Substitutions in a minibinder directed at a Caldivirga Rieske domain

The target was a Rieske domain-containing protein from unclassified Caldivirga, possibly represented here by a single domain.

Target sequence: MWIAILSSREVKRGRPYRVQRMGEDMVFWRDGDGKIMALRNYCPHRQALLSQGKVVNGLIQCPYHGFEFDGAGNVVHVPAMGRSQKPPSYLKAKSYTLYEQYGIVWMWYGPGQPEAPPKFFDDLKEGIL

Starting binder sequence: MKKKAKLKVKIKEEGDNIHVLITFIDKKGKKRKLGDFTIPKDMLPLLEIAIKESKKAVKKDGSEKVVKAIKQMLKSMLLQ

This is the structural model for those sequences.
């Protein structure tokens, strides 16, 4: 199901935002294009809190060893390895399916494939049944 | 002049929580409770935008379709 998890304005560019709801500890941020992203708030390497890290080039950087994750939870860069080296693929953080509309961040929560995102008010103007 | 439908929202702080009462008032002035719930204070920014968007929708169209959409939005917010 789609859950209204946050107001869009709670997640600012350039910094992580921690959310503890529904028994989940999550970190939200915005990528370089302003797109909303979320991961489980634990770096898979050593369980450091990702929310205590930084947003670097649209990626979230773990505060312990500087592992940089994309919104899908993949490690994209490890500072101790050169930019040309491929990061370890076995280190994957849990990610979430998100949708942003009406000034609200929506998160898919539950089993199965996500349904179409909510269109609570989009159909009001057209009278679509 | 015809009256427009509206939402009336009352918020009361209760320690670390807020109590929220949401009333729909139709064009004839009949009142209907859409929500009566308690949420943590840290959900206030989400509640504020949900109310703002719901009030905009009611101002455009005070129909049962809008009331249903508001109830679904509130339910999605309250699932925590």
């Amino acid at each position: 199901m789609w859950i209204a998890i946050l107001s869009s304005r709670e997640v600012k560019r350039g910094r992580p935002y921690r959310v503890q709801r529904m028994g989940e500890d999550m970190v939200f941020w915005r990528d370089g294009d302003g797109k909303i992203m979320a991961l489980r708030n634990y770096c898979p390497h050593r369980q450091a809190l990702l929310s205590q890290g930084k947003v670097v080039n649209g990626l979230i950087q773990c505060p312990y060893h500087g592992f940089e994750f994309d919104g899908a939870g993949n490690v994209v860069h490890v500072p101790a390895m050169g930019r040309s080296q491929k990061p370890p693929s076995y280190l994957k953080a849990k990610s979430y399916t998100l949708y942003e509309q009406y000034g609200i961040v929506w998160m898919w929560y539950g089993p199965g494939q996500p349904e179409a995102p909510p269109k609570f008010f989009d159909d009001l103007k057209e009278g679509i049944l | 002049m015809k009256k427009k439908a509206k939402l009336k929202v009352k918020i009361k702080e209760e320690g670390d929580n807020i109590h929220v009462l949401i009333t729909f008032i139709d064009k004839k002035g009949k009142k209907r409770k859409l929500g009566d719930f308690t949420i943590p204070k840290d959900m206030l920014p989400l509640l504020e935008i949900a109310i703002k968007e719901s009030k905009k929708a009611v101002k455009k169209d005070g129909s049962e379709k809008v009331v249903k959409a508001i109830k679904q939005m509130l339910k999605s917010m309250l699932l925590q």

All structures and binding outcomes described here are computational predictions, and none was measured.

1. M73W was predicted to be deleterious relative to the starting design, which served as the first template (the best design so far). The methionine, in the binder's second helix, had rested against the target's aromatic W106, F120 and F121. With tryptophan, the binder could not be placed reliably, perhaps because a rigid indole did not fit where a flexible chain had. M73 was retained.

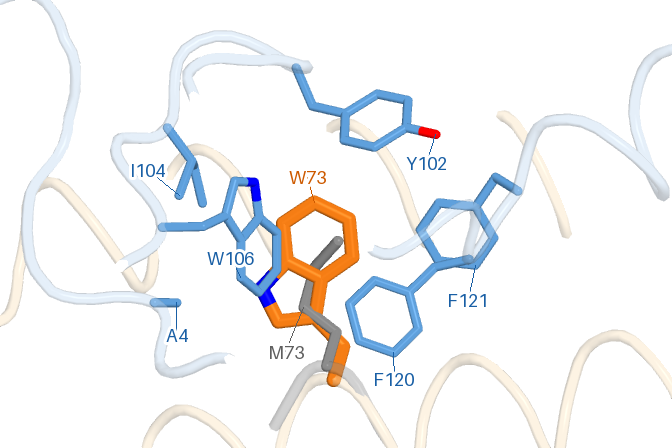
M73W near target W106, F120 and F121, with the old side chain in gray, the new one in orange and target residues in blue. Only one of the repeated predictions is pictured each time, with dashes for its possible hydrogen bonds; the text follows the consensus of the predictions, so the two can differ.

2. M43F left predicted affinity about unchanged. The methionine, in the binder's first helix, had only grazed target R21, whereas phenylalanine lay against it. Aromatic rings can pair favorably with arginine, but this closer contact brought no evident gain, and the template kept M43.

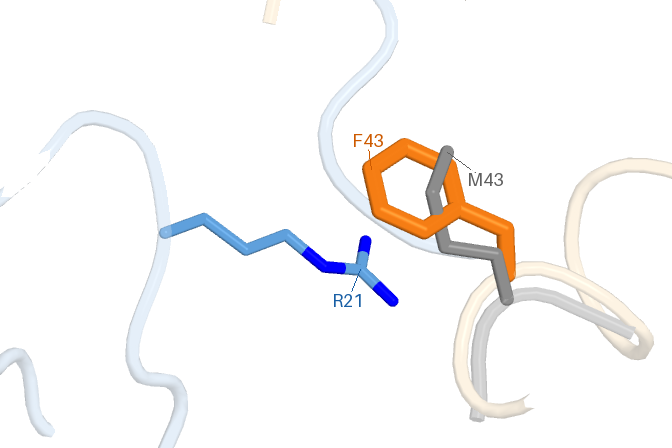
M43F beside target R21.

3. With A50N, predicted affinity fell sharply. This first-helix alanine had made only marginal contact with target I104, and the variant yielded no dependable model of the complex. A larger, polar amide may have been hard to accommodate beside that hydrophobic residue, although no reliable contacts were available to test the idea. Alanine stayed.

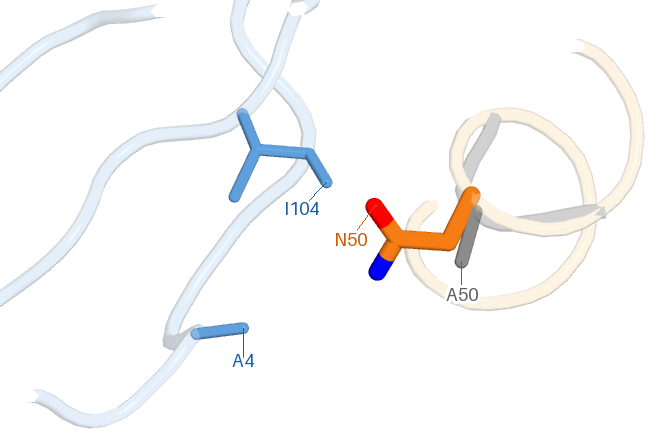
A50N near target A4 and I104, with the variant superimposed on the earlier design's pose.

4. E48D was predicted to be neutral. Glutamate in the first helix had formed a salt bridge with target R9, which the shorter aspartate scarcely reached. The bridge therefore seemed to contribute little, as is common for ion pairs exposed to water. The template was unchanged.

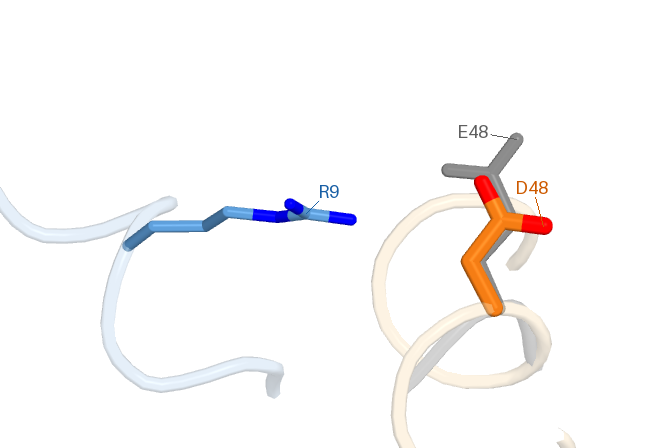
E48D beside target R9.

5. Predicted affinity fell with A57G. The alanine methyl group, on the first helix, had touched target F121; glycine made no consistent contact, and the binder adopted a different pose. Removing the side chain probably cost a hydrophobic support, and glycine may also have loosened the helix. The substitution was dropped.

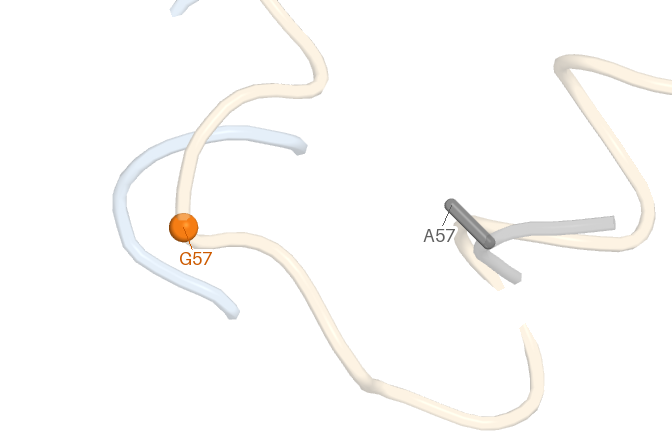
A57G, with the old binder superimposed on the new pose and no target residue near enough to be drawn.

6. E53M made little difference to predicted affinity. The first-helix glutamate had lain against target Y102, and methionine extended this contact to I104 and F121. Binder M73, however, lost its contact with target W106, which may have offset the added hydrophobic packing. The template kept E53.

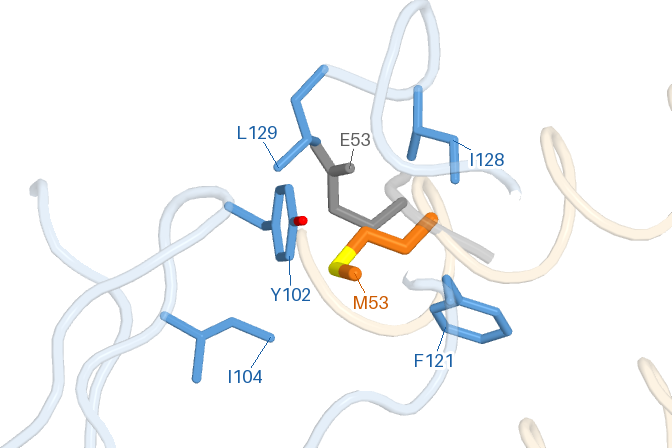
E53M among target Y102, I104, F121 and I128.

7. A57V was neutral in the predictions. Valine preserved the contact with target F121 and also reached L124, while binder A69 lost touch with target F120. Taken with the glycine variant, this suggested that a small nonpolar side chain was useful at position 57 but that extra bulk added little. Alanine remained.

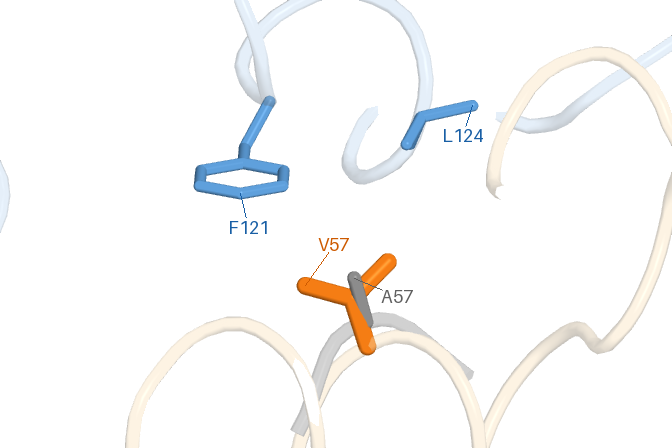
A57V beside target F121 and L124.

8. With A69D, predicted affinity rose. Like the alanine it replaced in the second helix, aspartate lay against target F120 and F121, but it also formed a hydrogen bond to the F121 backbone. Elsewhere, binder S76 gained contact with target W106, and binder V66 lost contact with target L124. A carboxylate is well suited to accepting a bond from a backbone amide, which plausibly contributed to the gain. This variant became the template.

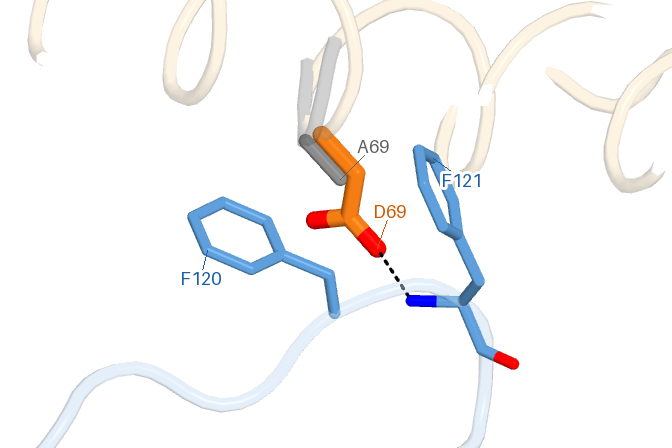
A69D beside target F120 and F121.

9. D69T was predicted to be strongly deleterious. Threonine still touched target F120 and F121 but made no hydrogen bond to the backbone. A new salt bridge between binder K65 and target D123, and renewed contact between binder V66 and target L124, did not compensate. The lost bond probably mattered, and threonine's branched side chain may also have suited the helix poorly. D69 was kept.

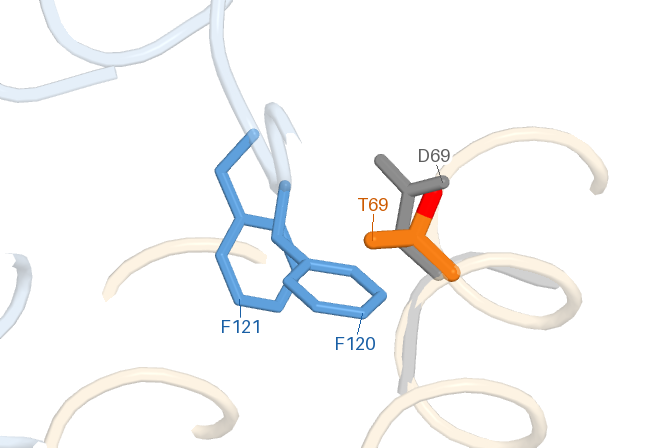
D69T beside target F120 and F121.

10. D69H lowered predicted affinity. Histidine retained both phenylalanine contacts and a hydrogen bond to the target's F121 backbone. Binder D61 also reached target L124, and binder K65 contacted target D123 and formed a salt bridge with it. These contacts did not explain the decline, but they suggested that aspartate's size or charge mattered in addition to its hydrogen bond. Aspartate again stayed.

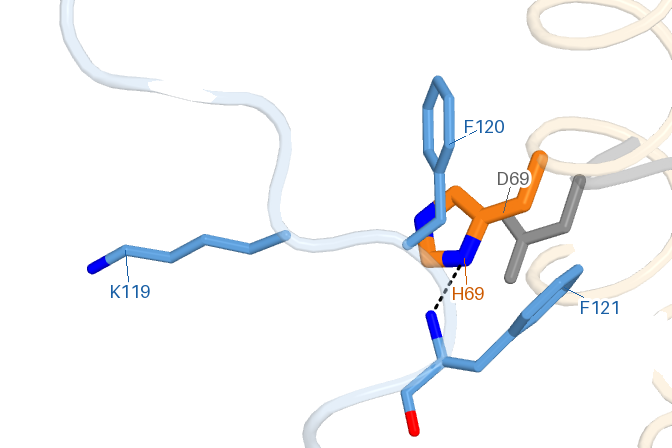
D69H near target K119, F120 and F121.

11. Predicted affinity held steady with S76A. At this second-helix position, serine and alanine both touched target W106 and both made a main-chain hydrogen bond with the backbone of target A4. That bond did not involve the side chain, so the hydroxyl appeared dispensable. The template kept serine.

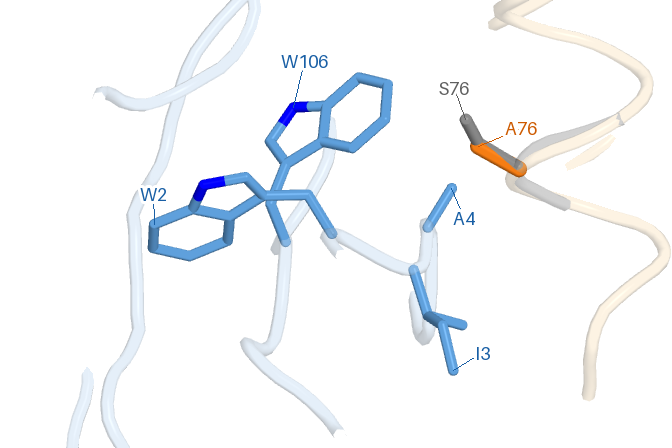
S76A near target W2, I3, A4 and W106.

12. L79K caused a large fall in predicted affinity. Leucine, at the end of the second helix, had covered M1 and I3 on the target's N-terminal strand, whereas lysine reached only M1. Losing the I3 contact and bringing a charge to this hydrophobic patch were the likely costs. L79 was retained.

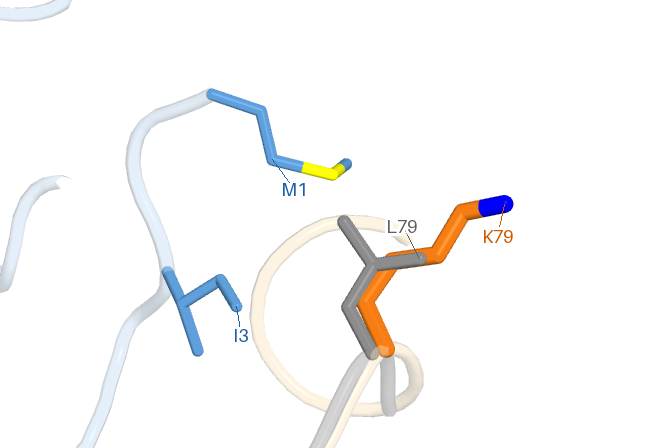
L79K beside target M1 and I3.

13. E53L was predicted to be beneficial. In the current template, glutamate only brushed target Y102 and F121; leucine settled against both and against I128. A nonpolar side chain evidently suited these neighbors, yet methionine had been neutral, so leucine's branched shape or the presence of binder D69 may also have mattered. The variant, now carrying E53L/A69D, became the template.

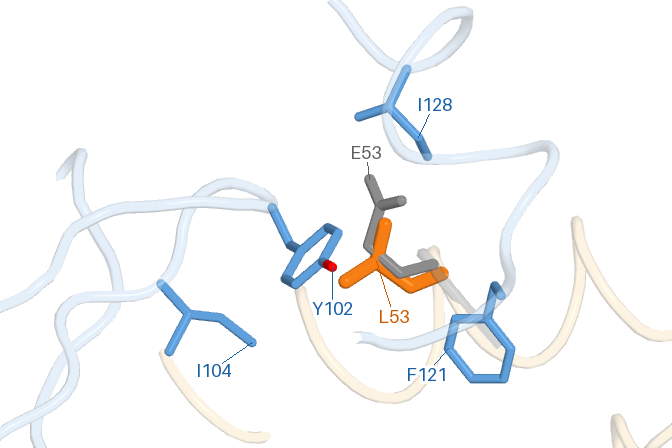
E53L among target Y102, I104, F121 and I128.

14. L79M had a neutral predicted effect. Methionine preserved the contacts with target M1 and I3. Its contrast with lysine, which is similarly long and flexible, supported the view that this patch required hydrophobic character more than leucine's exact shape. The template was left as it was.

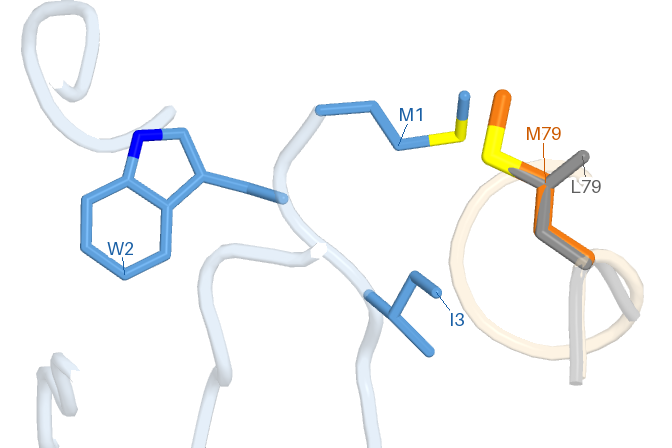
L79M beside target M1, W2 and I3.

15. I49F was deleterious to predicted affinity. The first-helix isoleucine had rested on target G103 and I104, and phenylalanine spread further, to S7 and Y102. At the same time, binder L53 lost its contact with target Y102. The ring may have crowded its neighbor one helical turn away, and the substitution was not kept.

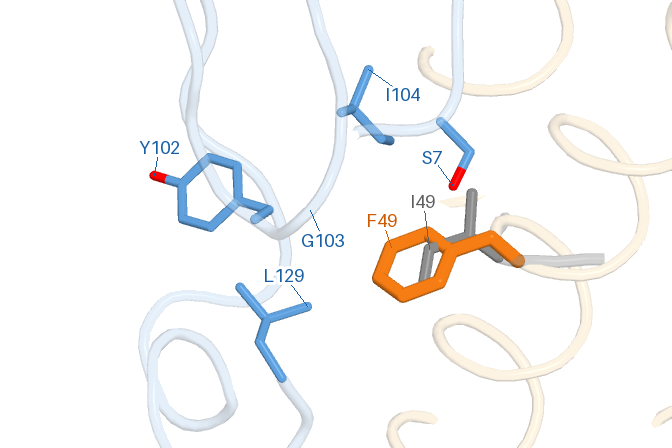
I49F near target S7, Y102, G103 and I104.

16. I49Q raised predicted affinity. Glutamine maintained the contacts with target G103 and I104 and added a hydrogen bond to the backbone of Y102, while binder Q80 gained contact with target M22. Unlike isoleucine or phenylalanine, its slender side chain could both lie along this target loop and offer the backbone a polar partner, which probably explained the benefit. The variant became the template.

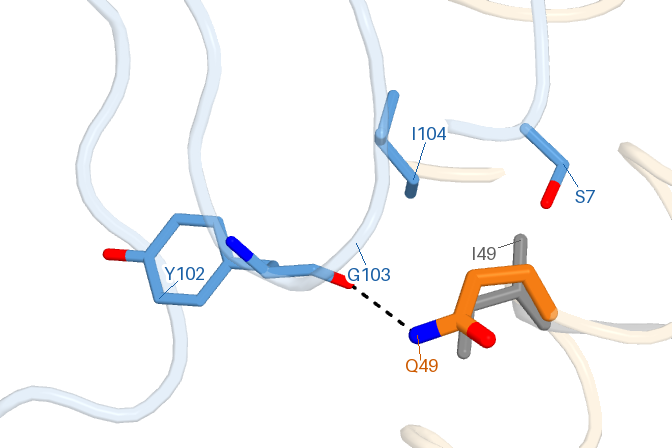
I49Q near target S7, Y102, G103 and I104.

17. With S76W, predicted affinity fell. Tryptophan kept the main-chain bond to target A4 and the contact with W106, and additionally reached P118 and F120. Binder L46, however, lost contact with target I5. Since alanine had been tolerated here, the bulky ring may have disturbed how the helices sat on the target. S76 was retained.

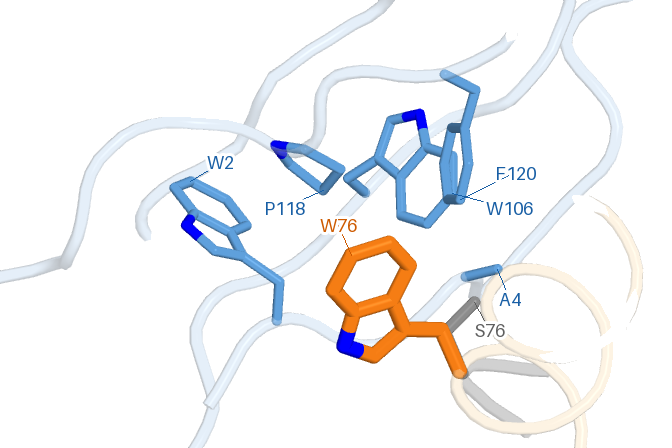
S76W near target A4, W106, P118 and F120.

18. P45W was predicted to be highly deleterious. Proline, early in the first helix, had touched target E10; tryptophan touched both R9 and E10, but binder L79 lost its distant contact with target M1. The large ring may have shifted the binder, although the contacts alone did not account for so steep a fall. Proline was kept.

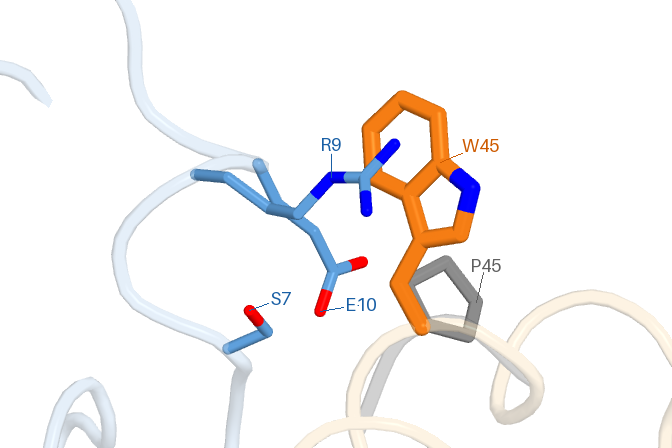
P45W near target S7, R9 and E10.

The best design overall was the last template, I49Q/E53L/A69D. Its predicted affinity was far higher than that of the starting design, and its interface was modelled with confidence.

Final binder sequence: MKKKAKLKVKIKEEGDNIHVLITFIDKKGKKRKLGDFTIPKDMLPLLEQAIKLSKKAVKKDGSEKVVKDIKQMLKSMLLQ

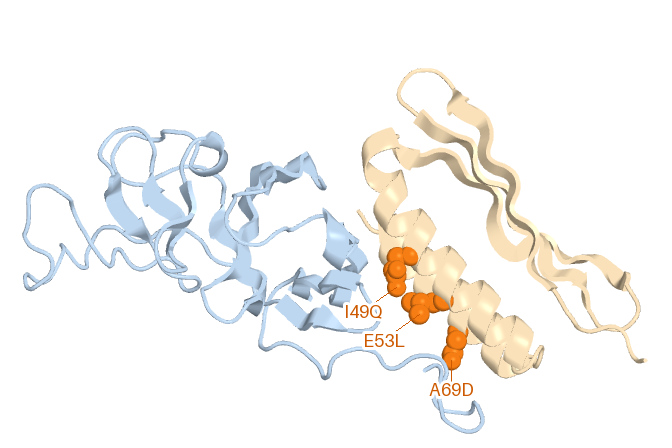
The whole final complex, with the target in pale blue, the binder in pale orange and the side chains that differ from the start as orange spheres.

For this target, the predictions favored hydrophobic packing combined with hydrogen bonds to the target's backbone. The preferred polar residues were glutamine at binder position 49, bonded to target Y102, and aspartate at 69, bonded to target F121. The packing called for leucine at 53 against target Y102 and I128, alanine or valine at 57 against F121, methionine at 73 against F120 and F121, and leucine or methionine at 79 over M1 and I3. Compact residues were preferred at binder positions 45, 50 and 76, whereas the substitutions at 43 and 48 mattered little. Binder D42, paired with target R21, and binder L46, lying across the target's A4 to L6 and I104, also formed part of the final interface but were never varied.

The predictions argued against tryptophan at binder positions 45, 73 and 76, phenylalanine at 49, asparagine at 50, glycine at 57, threonine or histidine in place of D69, and lysine at 79. Larger side chains often touched more of the target without raising predicted affinity, frequently while a contact elsewhere was lost.